Designing an antibody against an AbiEi antitoxin domain

A protein surface that mixes greasy and charged side chains poses a double problem: a binder must cover the nonpolar groups without leaving the polar ones stripped of water and short of partners. Our target, an AbiEi antitoxin C-terminal domain-containing protein from Bacteroides, presents such a surface across several strands and loops. All structures and effects on binding here are computed, not measured, and may be mistaken.

The target sequence: MNWKREKKNEYIDDCLLSIRSKGRFSFTFDELKNAFDSSEQAIRKKKSRLKADSKIVTIRKNFYIVLPPEYAENGTFPVYLYIDELMRYLKKDYYIGLYSTVALYAAKYQHMEYQIIVQQPIRDFVVGNTKIGFFLIWRKR

The starting antibody Fv: VH: QVQLQQPGAELVKPGASVKLSCKASGYTSTPSNTHWVKQRPGHGLEWIGEIFPELDYINYNEKIQKKATLTADKSSSTAFMQLSSLTSEDSAVYYCARYFPSYFKEVWGAGTTVTVSS VL: DILLTQSPAILSVSPGERVSFSCRASQSVEYGLHWYQQRTNGSPRLLIKYASSLESGIPSRFSGSGSGTDFTLSINSVESEDIANYYCQQVYSSPRTFGSGTKLEIK

Structure prediction before any mutation:
């Protein structure tokens, strides 16, 4: 019955709403696979359209950050909304020690930055208009 | 444009100490760490350690003989490295390097050439 | 502790050629590897962070690849200003360590 396939294609947007309703701003490819009875290729195609529409950001393979529309062009997207899920996915420790820096004010927007203290190397990334950087330290417990 | 200012040269006698400075110029109130690197002719680059004053964090290279003591003055945006009990093997160029989060850039000083001679 | 072996010690190329620099780590450093350029009488300059991330202000002809133990820095069209020594640095574990360097010469 093809009605479920049509509903599943529409359900990827509903899947995003469900994630957001639980107070989450990220999800994994495995979560998409569990939500849809579709081929891996079909799920990746739908994911690519969400990325093209700026509804999600991909900073690591198979990990997706939900970017609310109000942060796609303007404003700071708080890193603490997804950082714990990201670090668990990467299996990397981090210290709580976030701080934000206004790096530069341009005529049409503020540049915002978060710096996170980690004990393992992690590459910088950007989500929406916000850059996430890392200070590497080797503090003994 | 942000720069790290280091004195160009220091001539010192064996057994003495010298204190090297690394001053950030410009608008640099943002917390960050400063690294120190030694370069002797023919020996490449050697990481000495780092200091992150706002975190009360200092990390020395434990694989080499301790010669350096790292300190900082946050109010002047200046990092210091004191080298003690100098020998001819301490003759080198000493660089400081600092990440500037506001510019997303790592900046290096021009280096201080320390010459230890009798 | 972590040894970085750079090969060859000297690369000699013509202007406009593609060149690749090799760095091999004695153990996995994941992508905790940086690339630096140092011109004669100059200070080091960071080119590539974390194996592949181009530093702000570095020309796009520079690129980095690799992870684990094998890393490559590439210049897709060498210019005369690229004459320098090139060093890799691991930032995976303390202490940070540098490779022995590769000198780039222009024929």
């Amino acid at each position: 019955m093809n009605w479920k396939r049509e509903k599943k294609n529409e359900y990827i947007d509903d899947c995003l709403l469900s994630i957001r309703s639980k107070g989450r701003f990220s999800f994994t490819f495995d979560e998409l696979k569990n939500a849809f009875d579709s081929s891996e290729q079909a799920i990746r195609k739908k994911k690519s359209r969400l990325k093209a529409d700026s509804k999600i950001v991909t900073i690591r393979k198979n990990f997706y950050i939900v970017l609310p529309p109000e942060y796609a062009e303007n404003g700071t997207f708080p890193v603490y909304l997804y950082i714990d899920e990201l670090m668990r996915y990467l299996k990397k420790d981090y210290y709580i020690g976030l701080y934000s820096t206004v790096a530069l004010y341009a005529a049409k927007y503020q540049h915002m930055e978060y710096q996170i203290i980690v004990q393992q190397p992690i590459r910088d990334f950007v989500v929406g208009n916000t850059k996430i950087g890392f200070f590497l330290i080797w503090r003994k417990r | 444009q942000v720069q790290l200012q280091q004195p160009g040269a220091e001539l010192v006698k064996p057994g003495a100490s010298v204190k090297l400075s690394c001053k950030a110029s410009g608008y640099t109130s943002t917390p960050s760490n400063t690294h120190w690197v030694k370069q002797r002719p023919g020996h490449g680059l050697e990481w000495i350690g780092e200091i992150f004053p706002e975190l009360d964090y200092i990390n020395y290279n434990e694989k080499i003989q301790k010669k350096a003591t790292l300190t900082a003055d946050k109010s002047s945006s200046t990092a210091f490295m004191q080298l003690s009990s100098l020998t001819s093997e301490d003759s080198a160029v000493y660089y400081c390097a600092r990440y500037f989060p506001s510019y997303f850039k790592e900046v290096w000083g021009a280096g201080t050439t320390v010459t230890v001679s009798s | 502790d972590i040894l970085l072996t750079q090969s060859p010690a000297i690369l000699s190329v013509s202007p406009g050629e593609r060149v690749s620099f090799s760095c091999r780590a004695s153990q996995s450093v994941e992508y905790g590897l940086h690339w630096y350029q140092q011109r004669t009488n100059g200070s080091p300059r960071l080119l590539i962070k974390y194996a592949s991330s181009l530093e702000s202000g570095i020309p796009s002809r520079f690129s980095g690849s690799g992870s684990g133990t094998d890393f490559t820095l590439s210049i897709n069209s060498v210019e005369s200003e690229d004459i320098a020594n090139y060093y890799c640095q691991q930032v995976y574990s303390s202490p940070r360590t540098f490779g022995s360097g590769t000198k780039l010469e222009i024929k």

Numbering runs sequentially along each chain and follows no antibody scheme. At the start, heavy-chain Ser32, Phe52, Tyr99 and Pro101 gather around target Phe135. The light chain covers target Pro121, Arg123, Leu136 and Trp138, and forms salt bridges with target Lys92 and Asp124. Each trial is compared with the parent sequence, meaning the best design so far.

Trial 1 changes heavy-chain proline 31 to alanine and leucine 55 to isoleucine, with light-chain valine 91 to isoleucine and serine 94 to arginine. The set is predicted to destabilize the complex and is dropped. In the parent, heavy-chain Leu55 rests on target Ile117, while light-chain Val91 and Ser94 meet target Leu136 and Trp138. The variant cannot be placed reliably, so its contacts offer no explanation.

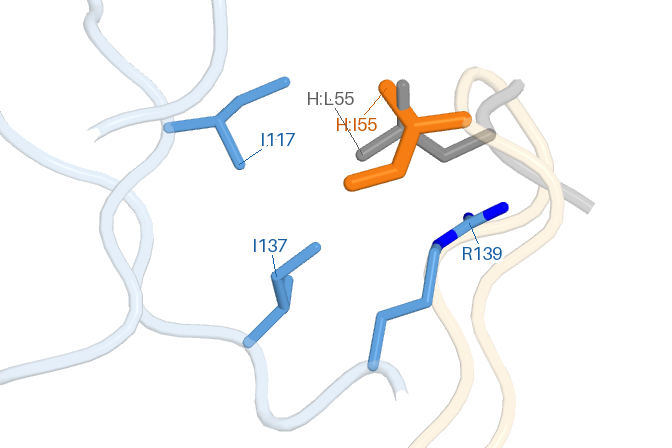
Heavy-chain leucine 55 to isoleucine is overlaid on the parent pose, with the old side chain gray, the new one orange, and target Ile117, Ile137 and Arg139 blue. Throughout, dashed lines are the polar contacts of just the one model drawn; the text counts only contacts that most of the models share.

Trial 2 takes heavy-chain serine 32 to arginine, with light-chain tyrosine 92 to phenylalanine and serine 94 to asparagine. The prediction is a less stable complex. The arginine hydrogen-bonds to target Tyr99, but the antibody shifts, the phenylalanine only grazes target Pro121, and light-chain Glu30 loses its salt bridge to target Lys92. The losses may outweigh the gains.

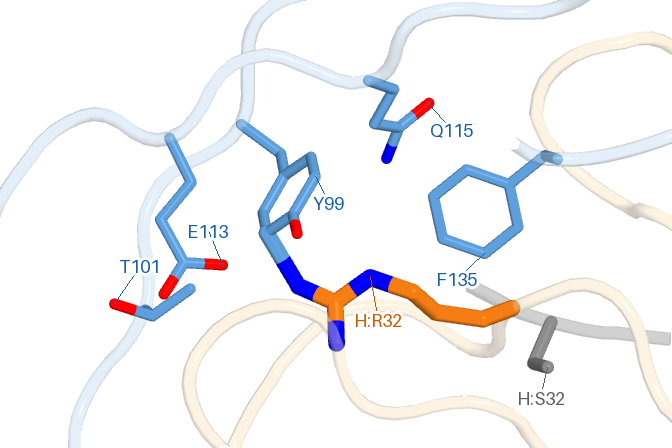
Heavy-chain serine 32 to arginine is shown with target Tyr99, Gln115 and Phe135.

Trial 3 mutates heavy-chain asparagine 33 to leucine, asparagine 59 to glutamine, proline 101 to leucine and phenylalanine 104 to histidine. Together they are predicted to destabilize the complex. Both leucines lie against target Phe135, which heavy-chain Ser32 leaves, and the histidine adds a hydrogen bond to target Gln115. These reasonable-looking contacts do not explain the result.

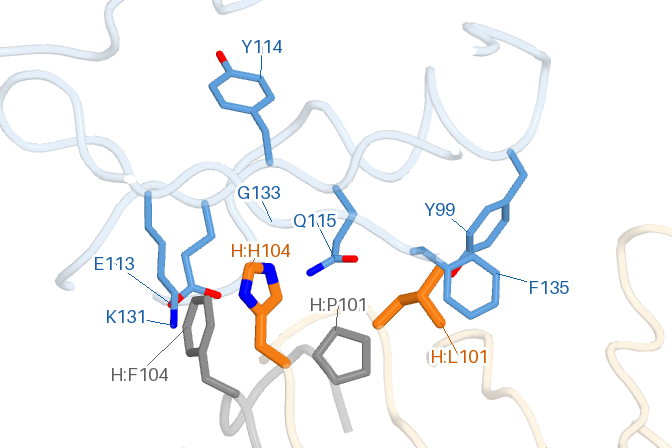
Heavy-chain phenylalanine 104 to histidine and proline 101 to leucine appear with target Glu113, Gln115, Lys131 and Phe135.

Trial 4 combines heavy-chain tyrosine 57 to glutamine and serine 102 to tyrosine with light-chain tyrosine 31 to glutamate and tyrosine 92 to serine. Predicted stability is about unchanged, and the parent sequence stays. The glutamate forms a salt bridge with target Arg123. Heavy-chain position 57 loses its hydrogen bond to the backbone of target Trp138, but heavy-chain Asn59 gains one, possibly compensating.

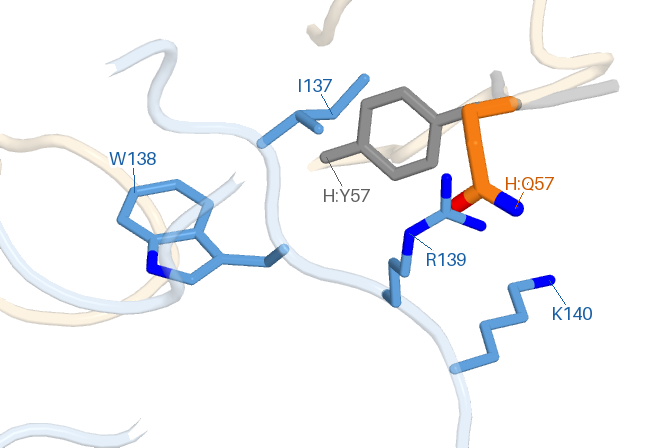
Heavy-chain tyrosine 57 to glutamine is drawn beside target Ile137, Trp138 and Arg139.

Trial 5 changes heavy-chain asparagine 59 to phenylalanine and tyrosine 99 to lysine, plus light-chain tyrosine 31 to phenylalanine. Strong destabilization is predicted, with no dependable binding geometry. The parent's heavy-chain Tyr99 lies against target Phe135, and a charged lysine may be a poor substitute beside that ring, although its effect is not isolated.

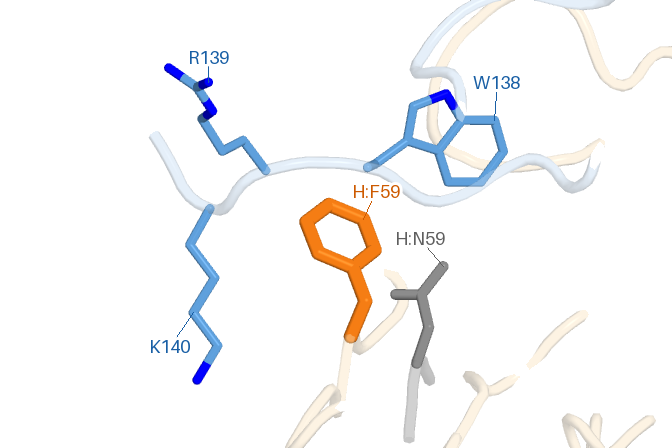
Heavy-chain asparagine 59 to phenylalanine appears with target Trp138, Arg139 and Lys140.

In trial 6, heavy-chain tyrosine 57 goes to tryptophan, asparagine 59 to phenylalanine and proline 101 to tyrosine. This is predicted to destabilize the complex greatly. In the parent these positions face the target stretch from Phe135 to Arg139. All three side chains grow, so crowding is plausible, but the model is too uncertain to show it.

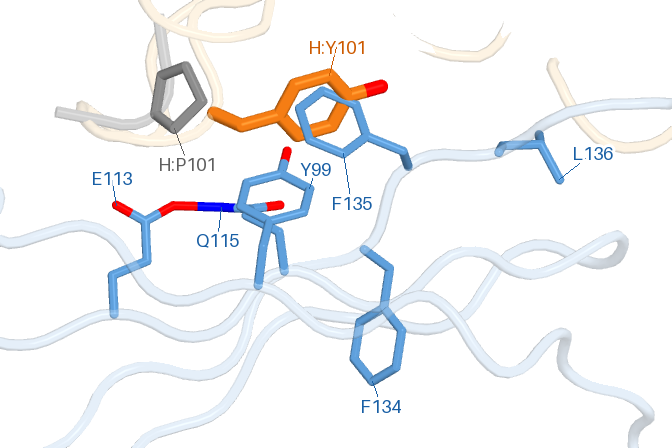
Heavy-chain proline 101 to tyrosine is overlaid on the parent pose near target Gln115 and Phe135.

Trial 7 mutates heavy-chain glutamate 50 to arginine, leucine 55 to tyrosine and aspartate 56 to isoleucine, with light-chain serine 53 to aspartate. The complex is predicted to be far less stable, and no trustworthy pose emerges. Only the leucine makes substantial contact in the parent, against target Ile117 and through its backbone to target Arg139. Either disturbed packing or the redistributed charge could be responsible.

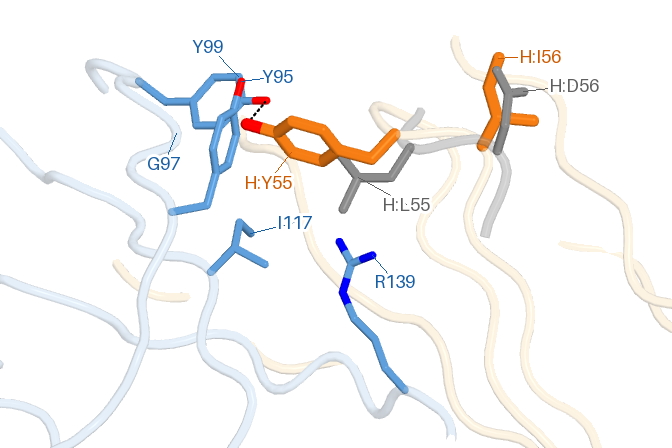
Heavy-chain leucine 55 to tyrosine and aspartate 56 to isoleucine are shown with target Tyr99, Ile117 and Arg139.

Trial 8 takes heavy-chain phenylalanine 52 to tyrosine, with light-chain serine 53 to threonine and valine 91 to leucine. These mutations are predicted to stabilize the complex, and all three enter the parent sequence. The tyrosine, in CDR-H2, keeps the ring contact with target Phe135, reaches target Ile137 and hydrogen-bonds to target Gln115. A ring tipped with a hydroxyl seems suited to this border between nonpolar and polar surface. The leucine stays on target Leu136, while the threonine makes no lasting contact. The antibody also shifts, letting the backbone of heavy-chain Pro31 bond to target Gln115, so the gain cannot be assigned to one side chain.

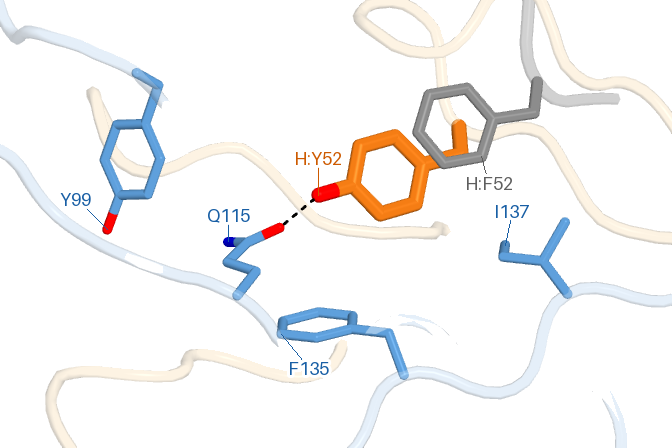
Heavy-chain phenylalanine 52 to tyrosine is drawn with target Gln115, Phe135 and Ile137.

Trial 9 changes heavy-chain serine 32 to phenylalanine, asparagine 33 to phenylalanine and phenylalanine 104 to tyrosine, plus light-chain tyrosine 92 to leucine. A large loss of stability is predicted. Heavy-chain Phe33 settles on target Phe135 and Ile137, while heavy-chain Tyr52 loses both target Phe135 and its bond to target Gln115, as though one ring displaces another. In the shifted pose, heavy-chain position 104 also leaves target Lys131 and Ile132 for Glu113.

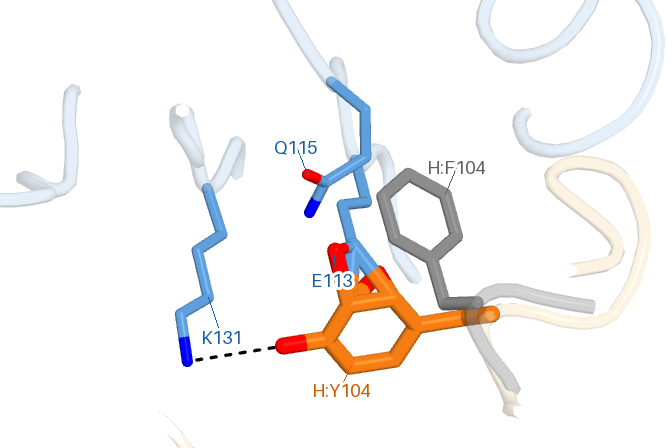
Heavy-chain phenylalanine 104 to tyrosine appears near target Glu113 and Lys131, with the parent overlaid on the new pose.

Trial 10 combines heavy-chain proline 31 to alanine, asparagine 33 to lysine and tyrosine 52 to asparagine with light-chain tyrosine 50 to phenylalanine. The combination is predicted to destabilize the complex severely, leaving its geometry uncertain. In the parent, light-chain Tyr50 lies along target Pro121, Ile122 and Arg123, and heavy-chain Tyr52 covers target Phe135. Losing the latter ring probably contributes.

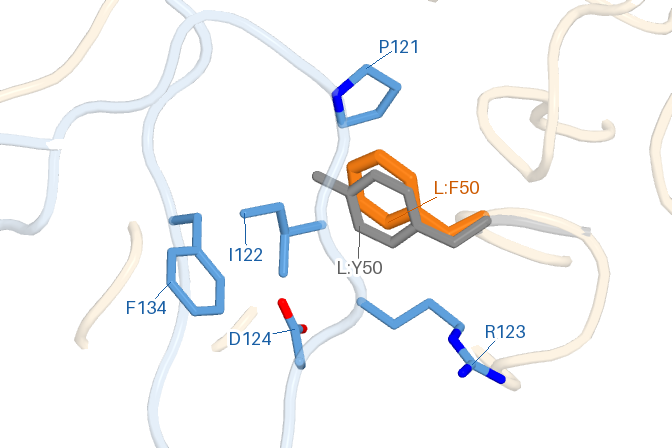
Light-chain tyrosine 50 to phenylalanine is overlaid on the parent pose beside target Pro121, Ile122 and Arg123.

Trial 11 mutates heavy-chain proline 101 to leucine and phenylalanine 104 to leucine, with light-chain tyrosine 31 to aspartate and tyrosine 92 to leucine. A more stable complex is predicted, and this becomes the parent sequence. Where the proline meets only target Phe135, heavy-chain Leu101 also reaches target Glu113, Lys131, Ile132 and Gly133. Glycine has no side chain, which may leave room for leucine to lie against the strand. Heavy-chain Leu104 meets target Val126 and Lys131, and heavy-chain Tyr99 gains a hydrogen bond to target Asp124. Light-chain Leu92 adds a backbone hydrogen bond to target Trp138, while the aspartate makes little contact. Since heavy-chain Leu101 and light-chain Leu92 also occur in trials 3 and 9 respectively, any benefit may depend on their neighbors.

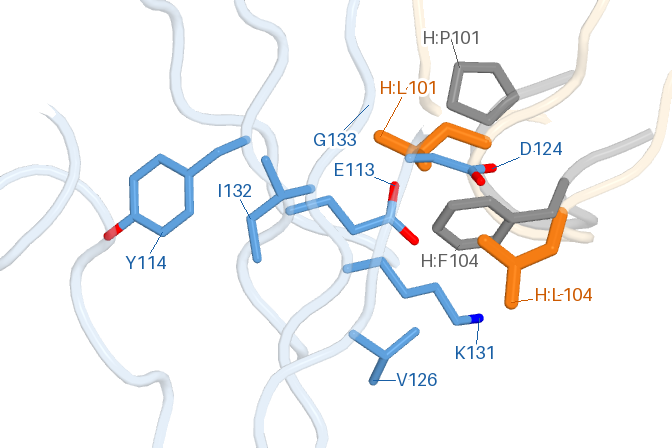
Heavy-chain proline 101 to leucine and phenylalanine 104 to leucine are shown with target Val126, Lys131, Ile132 and Gly133.

In trial 12, heavy-chain asparagine 33 goes to leucine and serine 102 to tryptophan, and light-chain leucine 91 to phenylalanine. These changes are predicted to destabilize the complex. Heavy-chain Ser102 in the parent hydrogen-bonds to target Glu113 and, through its backbone, to target Lys131. Tryptophan leans on the glutamate but makes neither bond, a likely cost given that the other two positions keep their contacts.

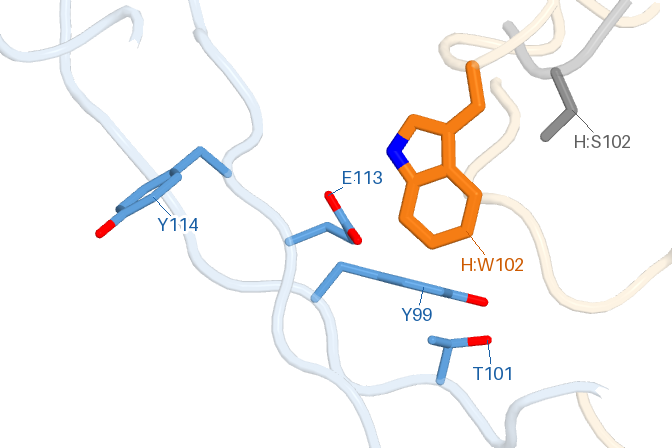
Heavy-chain serine 102 to tryptophan appears near target Glu113 and Tyr114, with the parent overlaid on the new pose.

Trial 13 changes heavy-chain asparagine 33 to proline, tyrosine 52 to threonine and serine 102 to histidine, plus light-chain leucine 92 to tyrosine. Predicted stability falls sharply. Histidine preserves both of the serine's hydrogen bonds, which suggests that the trouble lies elsewhere. The threonine no longer reaches target Gln115 or Ile117, and light-chain position 92 loses its backbone bond to target Trp138.

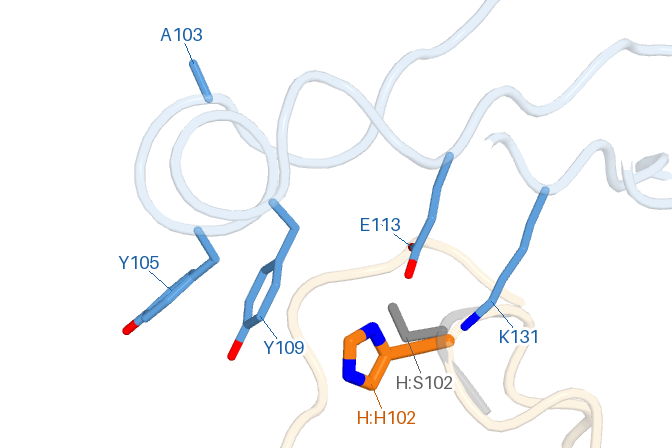
Heavy-chain serine 102 to histidine is drawn with target Tyr105, Glu113 and Lys131.

Trial 14 takes heavy-chain tyrosines 27, 57 and 99 to phenylalanine, and light-chain arginine 96 to histidine. The set is predicted to destabilize the complex strongly, and the antibody cannot be positioned with confidence. In the parent, heavy-chain Tyr57 bonds to the backbone of target Trp138, and heavy-chain Tyr99 to target Asp124. The missing hydroxyls may matter, as may replacing the arginine that lies against target Trp138.

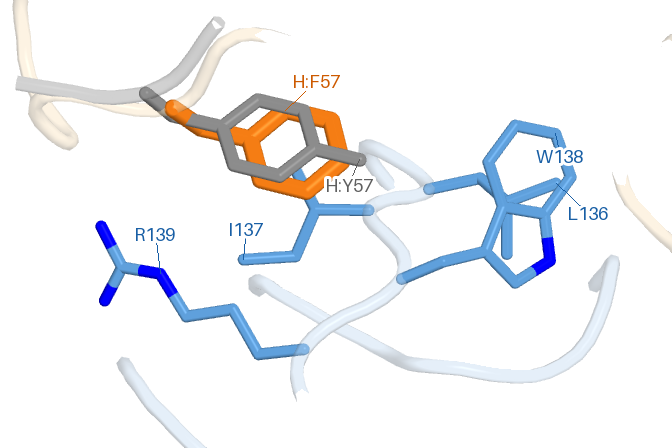
Heavy-chain tyrosine 57 to phenylalanine is overlaid on the parent pose beside target Ile137 and Trp138.

Trial 15 combines heavy-chain tyrosine 52 to phenylalanine and serine 102 to leucine with light-chain aspartate 31 to tyrosine and leucine 92 to lysine. The result is a much less stable predicted complex. The pose moves, and the mutated positions give up hydrogen bonds to target Gln115, Glu113, Lys131 and Trp138. New packing, including the tyrosine against target Arg123, apparently cannot repay that loss.

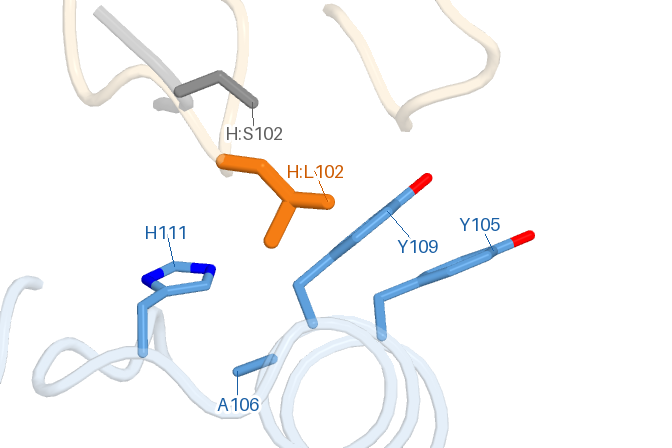
Heavy-chain serine 102 to leucine appears with target Tyr105, Tyr109 and His111, with the parent overlaid on the new pose.

Trial 16 mutates heavy-chain serine 102 to glutamate, with light-chain tyrosine 50 to methionine and serine 94 to valine. Destabilization is predicted. The glutamate lacks the serine's bond to target Glu113 and may repel that residue. Methionine still touches target Pro121 and Arg123 but loses the tyrosine's bond to the backbone of target Ile122, and a shift lifts light-chain Leu91 off target Pro121 and Leu136.

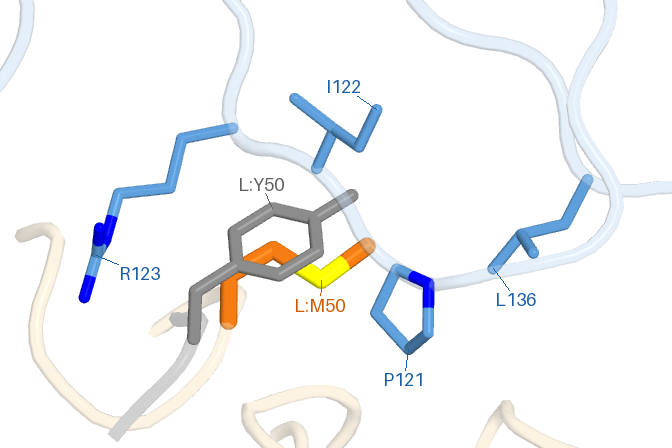
Light-chain tyrosine 50 to methionine is shown with target Pro121, Ile122 and Arg123.

The best design is therefore that of trial 11, which also carries the mutations of trial 8. Its interface is modelled confidently, and its complex is predicted to be far more stable than the starting one.

The final sequence: VH: QVQLQQPGAELVKPGASVKLSCKASGYTSTPSNTHWVKQRPGHGLEWIGEIYPELDYINYNEKIQKKATLTADKSSSTAFMQLSSLTSEDSAVYYCARYFLSYLKEVWGAGTTVTVSS VL: DILLTQSPAILSVSPGERVSFSCRASQSVEDGLHWYQQRTNGSPRLLIKYASTLESGIPSRFSGSGSGTDFTLSINSVESEDIANYYCQQLLSSPRTFGSGTKLEIK

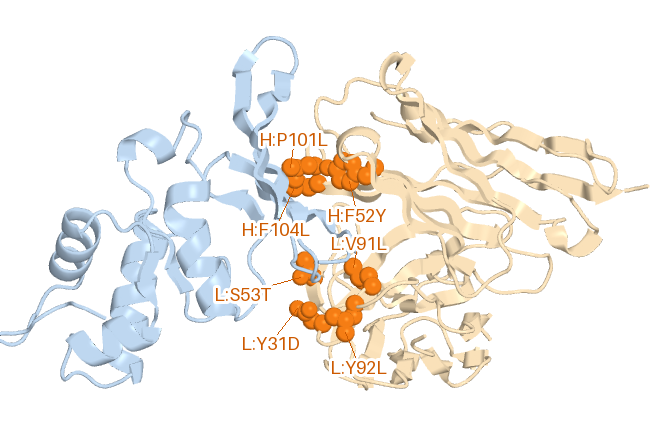
The whole final complex shows the target in pale blue and the antibody in pale orange, with side chains that differ from the start as orange spheres.

The predictions favor nonpolar cover over target Phe135 and its neighbors, edged with hydrogen bonds. Leucines provide much of the cover: heavy-chain 101 and 104 along the target strand beginning at Lys131, heavy-chain 55 on target Ile117, and light-chain 91 and 92 around target Pro121. Tyrosines suit positions that both pack and bond, namely heavy-chain 52, 57 and 99 and light-chain 50. A small polar serine at heavy-chain 102 serves target Glu113. Light-chain Glu30 and Lys49 pair with target Lys92 and Asp124, while light-chain Ser94 and Arg96 rest against target Trp138.

Because the mutations come in groups, each preference is an inference. With that caution, the predictions argue against stripping the tyrosine hydroxyls without a replacement bond, against bulky nonpolar or acidic residues at heavy-chain 102 once it engages target Glu113, and against replacing heavy-chain Asn33 or crowding more rings around target Phe135.